Designing a minibinder for an Arm DNA-binding domain protein

The target is the Arm DNA-binding domain-containing protein from Alistipes indistinctus.

Target sequence: MKSTFRILFLARWELKKKNGKVPLCARITIDGERVKFSLKSEVTAKIWDPKSGRATVQTKEALQLNRYLDSIKGQMICTIIASRKLTKS

Starting binder: MSPREMIERAANNPEIMASMEPENRRFIRRLARRVRRGESARRIEEELRTRRGRAIYILIKAYFLHGHFSNNQ

All structures and outcomes here are computed, and none has been tested by experiment.

What happens with E21N and K61V? In the starting binder, our first parent, loop residue Glu21 rests against the target's Lys36, and Lys61 in helix 5 against its Thr79.

Prediction: The variant ranks far worse. It has no reliable bound pose, so there are no new contacts to interpret, and either substitution could be responsible.

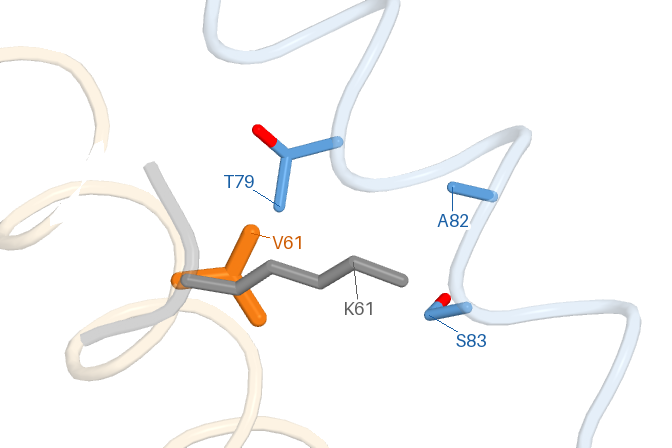
K61V near target Thr79, Ala82 and Ser83, with the old side chain in gray, the new one in orange and target residues in blue. In every panel, a dashed line is a polar contact in that particular model; a bond that most other predictions lack is treated as absent in the text.

How do Y57H and F69I fare? The binder's Tyr57, in helix 5, lies against target Leu86, while its loop residue Phe69 has no consistent partner.

Prediction: Computed binding goes down sharply. Neither new residue keeps hold of the target, and binder Glu45 also leaves target Leu86, although helix 5 picks up contacts with target Ser83. Uncovering the hydrophobic leucine may be part of the cost.

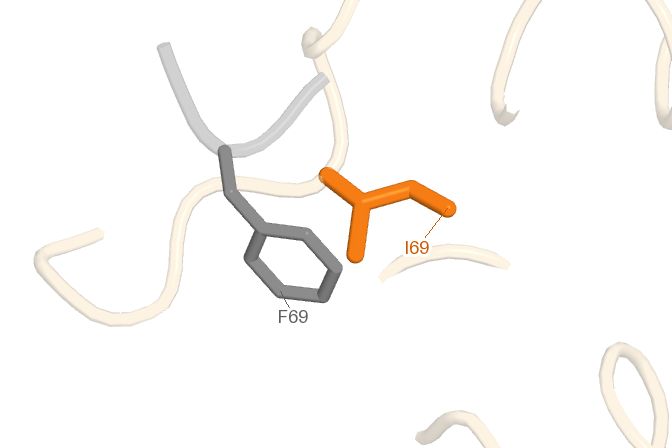
F69I, with the old binder laid onto the new pose and no target residue close enough to draw.

What about R52E and A55V, both in helix 5? The binder's Arg52 grazes target Glu33, and its Ala55 sits against target Glu33 and Val35.

Prediction: The pair is far inferior by the score, and no convincing complex emerges. A negative charge beside the target's glutamate could be repelled, and a branched valine could crowd the space that alanine fits, but neither idea is tested separately.

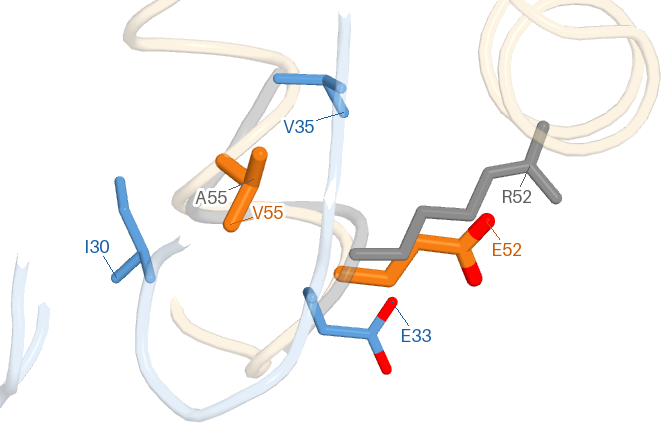
A55V and R52E beside target Ile30, Glu33 and Val35.

What do R51F and L65E do to the complex? In helix 5, binder Arg51 hydrogen-bonds to the backbone of target Asp31, and binder Leu65 just reaches target Thr79.

Prediction: They are expected to be very harmful, and the binder cannot be placed with any certainty. A phenylalanine side chain cannot donate arginine's hydrogen bond, which may matter, though the new glutamate could also contribute.

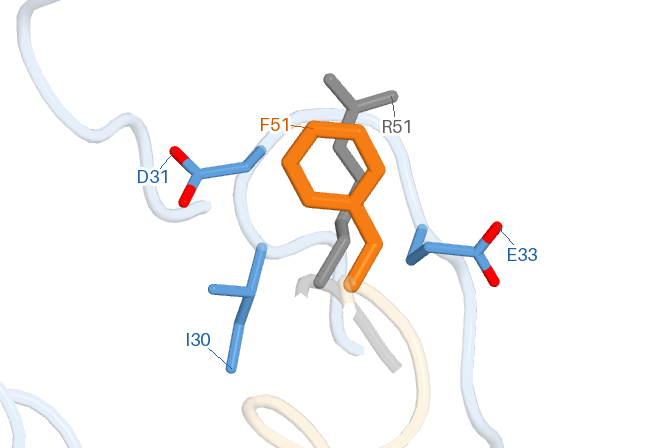
R51F near target Ile30, Asp31 and Glu33.

Where do E45F and I58L leave the design? Glu45, in the binder's helix 4, touches target Leu86, and Ile58 in helix 5 nestles against target Ile30 and Ile80.

Prediction: The modelled interaction gets much weaker. The new Phe45 only skims target Leu86, and binder His66 loses its hydrogen bond to target Thr79. Yet Leu58 reaches target Ile30, Met76, Thr79 and Ile80, so touching more residues does not guarantee a better design. Its different shape may shift the helix.

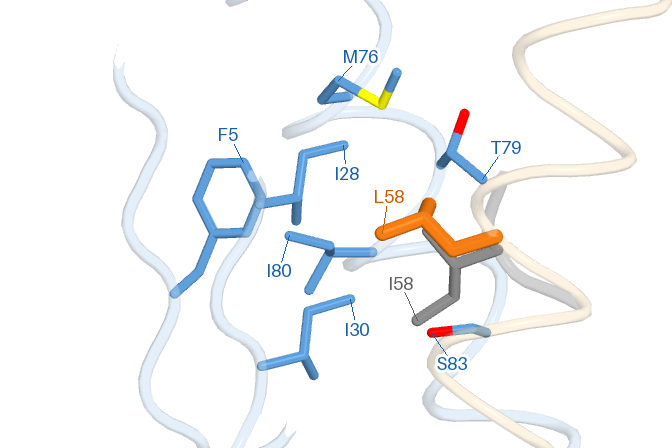
I58L among target residues including Ile30, Met76, Thr79 and Ile80.

How does the parent respond to R49K and A62G? Its Arg49, in helix 4, brushes target Leu86, and its Ala62, in helix 5, sits on target Thr79.

Prediction: This variant ranks worse. Lys49 settles against target Leu86, but Gly62 hardly reaches target Thr79, and binder His68 parts from target Lys40. Glycine is the likelier cause, since it removes a contacting methyl group and tends to destabilize helices.

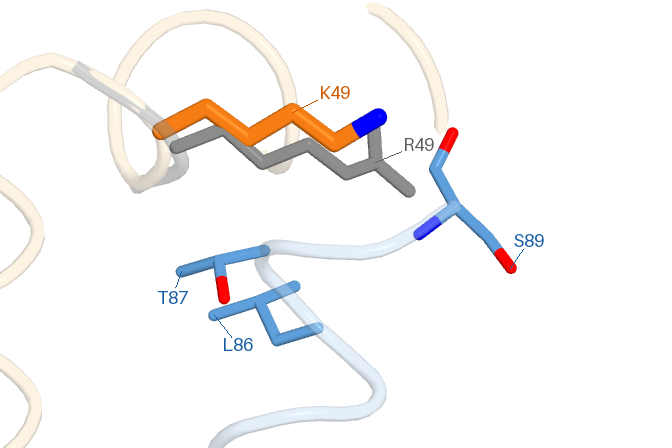
R49K beside target Leu86, Thr87 and Ser89.

What if E45F is paired with P3E? The binder's Pro3, in helix 1, makes glancing contact with target Leu86, the residue on which binder Glu45 leans.

Prediction: Computed binding goes down. Glu3 forms a salt bridge with target Lys85, and Phe45 lies against target Lys85 and Leu86, while binder His66 loses a hydrogen bond to the backbone of target Gln75. The local gains leave the decline largely unexplained.

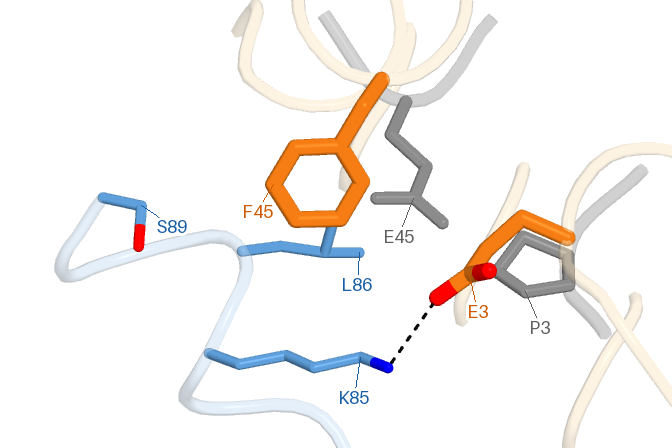
E45F and P3E near target Lys85, Leu86 and Ser89.

What comes of N24L with Y63W? Asn24, in the binder's helix 3, lightly touches target Val35 and Lys36, as Tyr63 in helix 5 does target Phe37 and Ser38.

Prediction: The result is inferior by the score. Leu24 meets target Val35, but binder Ala55 loses that same partner, Trp63 finds no lasting contact, and binder Glu45 leaves target Leu86. The leucine may simply trade one contact for another.

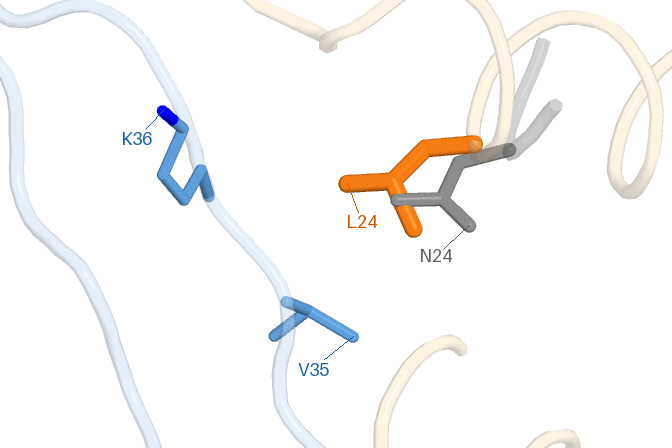
N24L next to target Val35 and Lys36.

How do S19I and L59I compare with the parent? Ser19, in the binder's helix 2, shares a backbone-to-backbone hydrogen bond with target Ser38. Leu59, in helix 5, lies against target Val35, Phe37 and Met76.

Prediction: The modelled interaction gets stronger, and this variant becomes the parent. Ile19 keeps the backbone bond and adds packing against target Phe37 and Ser38. Ile59 contacts target Ile28, Val35 and Phe37, and binder Lys61 gains a hydrogen bond to target Ser83. Better hydrophobic coverage of the target's strands is a plausible reason, though neither substitution can take sole credit.

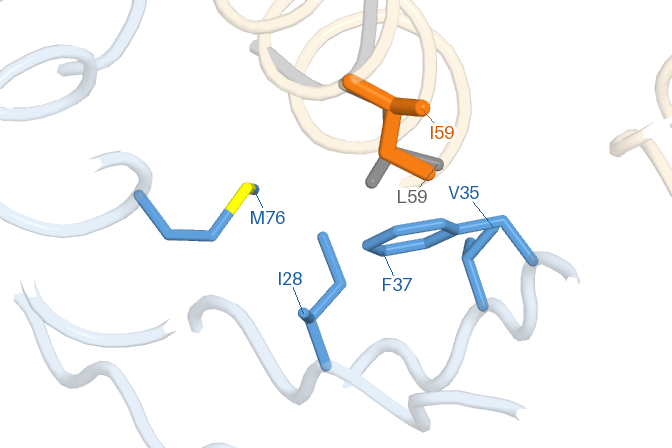
L59I among target Ile28, Val35, Phe37 and Met76.

What follows from I59L together with H66F? The parent's Ile59 touches target Ile28, Val35 and Phe37, and its His66, further along helix 5, rests on target Gln75.

Prediction: The combination is predicted to be harmful. Phe66 stays on target Gln75, but Leu59 retains only target Phe37, and binder Arg51, Arg52 and Ala55 lose contacts with target Glu33 and Val35. This suggests that isoleucine seats the helix better against the strands.

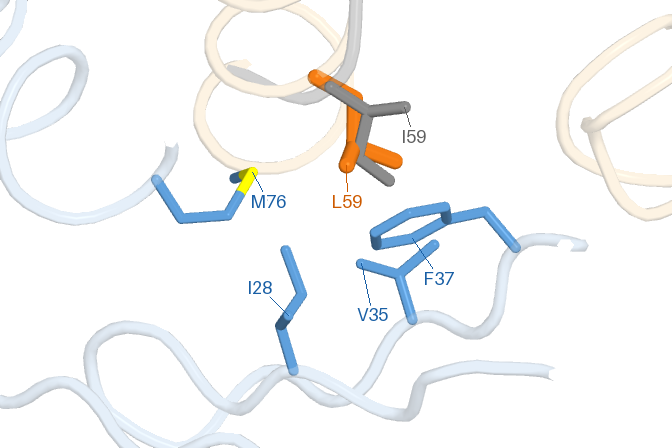
I59L with target Ile28, Val35, Phe37 and Met76.

What is the effect of L48I and R49K? In the current parent, both of these helix 4 residues press against target Leu86.

Prediction: Computed binding is about unchanged, and the parent is kept. Lys49 holds its contact, Ile48 draws back to a light touch, and binder Arg54 now reaches target Leu86. With several side chains around that leucine, one may make up for another.

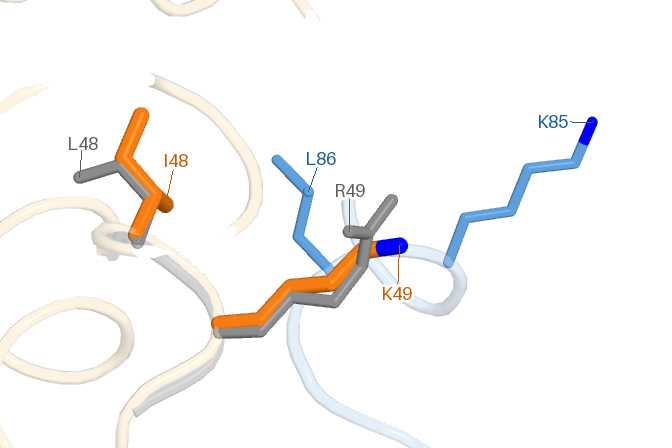
R49K and L48I beside target Lys85 and Leu86.

How does N24L do alongside H68R? Binder Asn24 is at the edge of contact with target Val35 and Lys36, while His68, in the loop after helix 5, lies against target Lys40.

Prediction: The variant ranks far worse. Leu24 again meets target Val35, and Arg68 has no stable partner, perhaps because the target's lysine repels it. Both variants containing N24L have lost ground, however, so the arginine cannot be singled out.

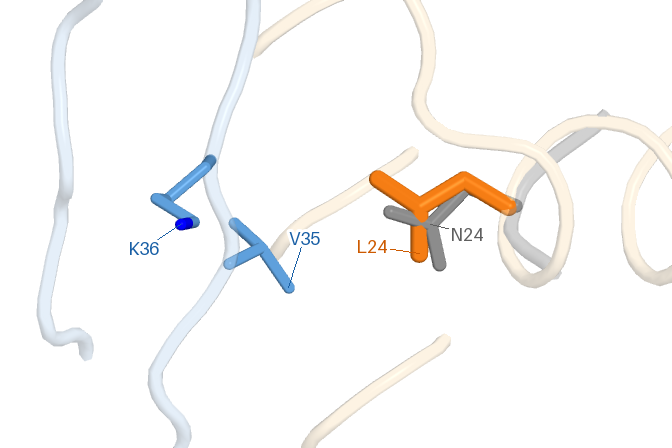
N24L facing target Val35 and Lys36.

What changes with R54Y and F69W? Arg54, in the binder's helix 5, forms a salt bridge with target Asp31 and touches target Thr87. In this parent, Phe69 lies against target Phe37, Ile72 and Met76, and its backbone hydrogen-bonds to target Tyr68.

Prediction: The pair is predicted to be harmless but brings no clear gain, so it is not carried forward. Tyr54 lacks the salt bridge and contacts target Ile30, Leu86 and Thr87. Trp69 keeps the hydrophobic partners and hydrogen-bonds to target Gln75. Gains and losses may roughly cancel.

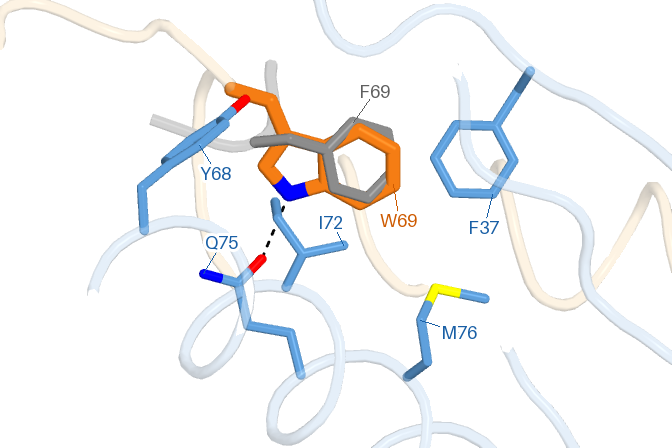
F69W among target Phe37, Tyr68, Ile72, Gln75 and Met76.

And A55R with H66G? In helix 5, binder Ala55 touches target Val35, and binder His66 touches target Gln75.

Prediction: Computed binding falls steeply, and the binder adopts a different pose. Arg55 reaches target Ile30 and forms a salt bridge with target Glu33, while the Gly66 backbone hydrogen-bonds to target Lys40 and Tyr68. As with A55V, a larger side chain may not fit the original arrangement, though glycine could also loosen the helix.

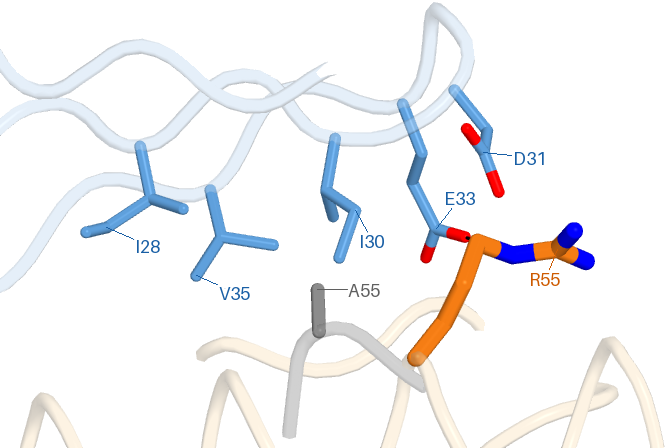
A55R near target Ile28, Ile30, Asp31, Glu33 and Val35.

What happens when H66F comes with H68G? The binder's two histidines rest on target Gln75 and Lys40, respectively.

Prediction: This variant is superior by the score and becomes the parent. Phe66 keeps the contact with target Gln75, while Gly68 only grazes target Lys40, so the contacts do not explain the gain. Glycine may let the loop turn more comfortably. H66F earlier appeared in a losing pair, so its own contribution is uncertain.

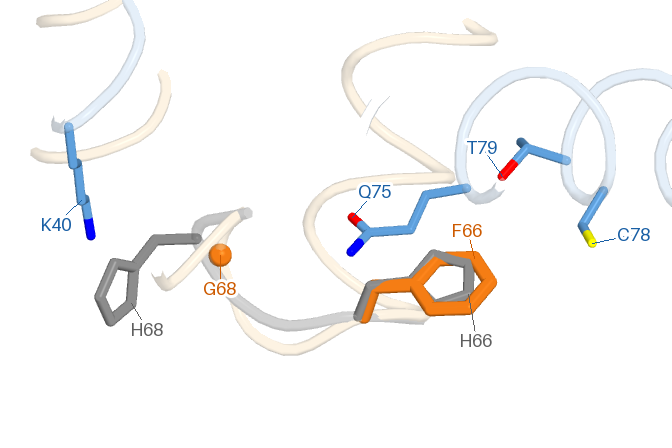
H66F and H68G near target Lys40, Gln75, Cys78 and Thr79.

How about L65V and S70N? Leu65, in the binder's helix 5, brushes target Thr79, and Ser70, in the following loop, brushes target Tyr68.

Prediction: Computed binding goes up, and both substitutions pass into the parent. Val65 makes no regular contact, but Asn70 hydrogen-bonds to target Lys40, and binder Glu15 regains its packing against that lysine. An amide oxygen suits lysine's charged amino group, which may explain the gain, although an indirect effect of valine is possible.

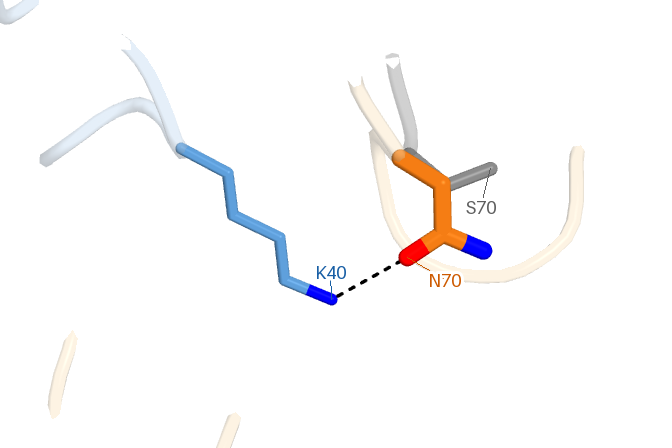
S70N beside target Lys40.

What do Y57W and K61N bring? In helix 5, binder Tyr57 covers target Leu86, while binder Lys61 lies along target Thr79 and hydrogen-bonds to target Ser83.

Prediction: The modelled interaction weakens. Trp57 merely skims target Ser83, and Asn61 keeps target Thr79 but lacks the hydrogen bond, perhaps being too short. Binder Glu45 and Leu48 also come off target Leu86. These losses seem to outweigh a new salt bridge between binder Arg51 and target Glu33.

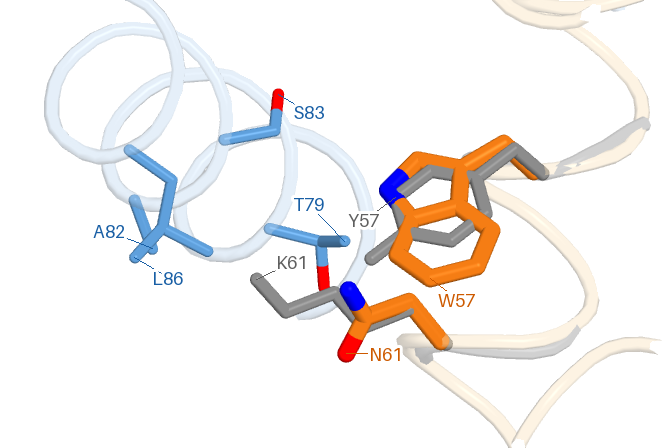
K61N and Y57W beside target Thr79, Ala82, Ser83 and Leu86.

How does the design fare with E45A and F69L? Binder Glu45 leans on target Leu86, and loop residue Phe69 sits against target Phe37, Ile72 and Met76, with its backbone bonded to target Tyr68.

Prediction: It ranks worse. Ala45 has no lasting contact, Leu69 keeps only target Phe37, and binder Glu15 loses its packing and salt bridge with target Lys40. Both replacements may be too small to span the surfaces their predecessors cover.

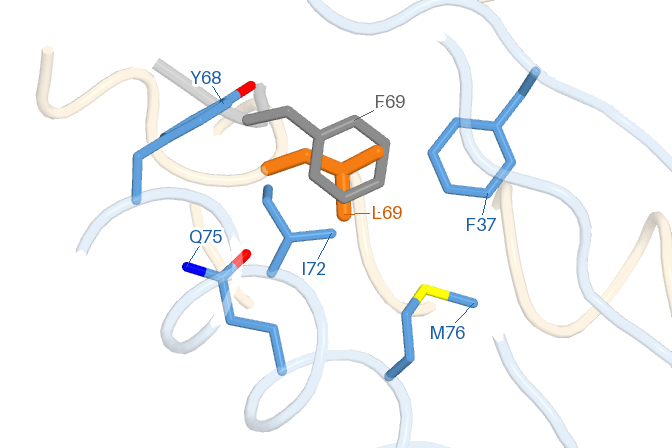
F69L with target Phe37, Tyr68, Ile72, Gln75 and Met76.

The best design overall carries S19I, L59I, L65V, H66F, H68G and S70N. It ranks far better than the start, and its interface is predicted with confidence.

Final binder: MSPREMIERAANNPEIMAIMEPENRRFIRRLARRVRRGESARRIEEELRTRRGRAIYIIIKAYFVFGGFNNNQ

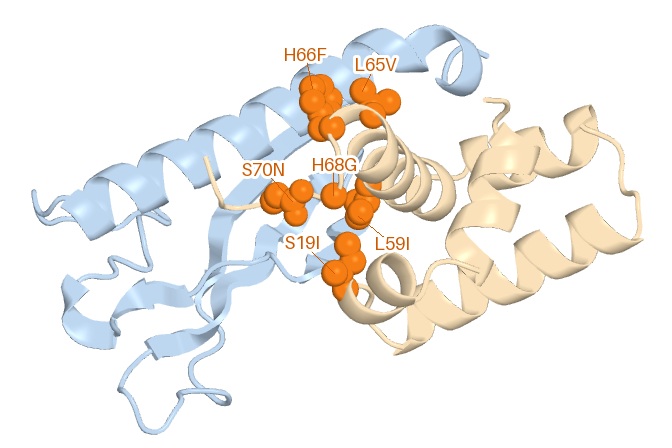
The whole final complex, with the target in pale blue, the binder in pale orange and side chains that differ from the start as orange spheres.

For this target, the predictions favor a closely fitted hydrophobic center. Binder Ile58 meets target Ile30, Thr79 and Ile80, while binder Ile59 and Ile19 cover the strands around target Phe37. Binder position 69 appears to suit an aromatic ring against target Phe37, Ile72 and Met76, and positions 55 and 62 appear to suit alanine.

Around that center, they favor complementary polar groups: binder Arg51, Arg52 and Arg54 facing target Asp31 and Glu33, binder Glu21 paired with target Lys36, and binder Lys61 reaching target Ser83. The binder's Glu15, Asn70 and Gly68 backbone gather around target Lys40, and its Phe66 rests on target Gln75 and Cys78. Its Tyr57 and helix 4 keep target Leu86 covered.

Because the substitutions come in pairs, the warnings are inferences. The predictions lean against bulk at binder position 55, glycine within helix 5, leucine at 24, 58, 59 or 69, replacing Glu45 or Tyr57, and placing like charges opposite target Glu33 or Lys40.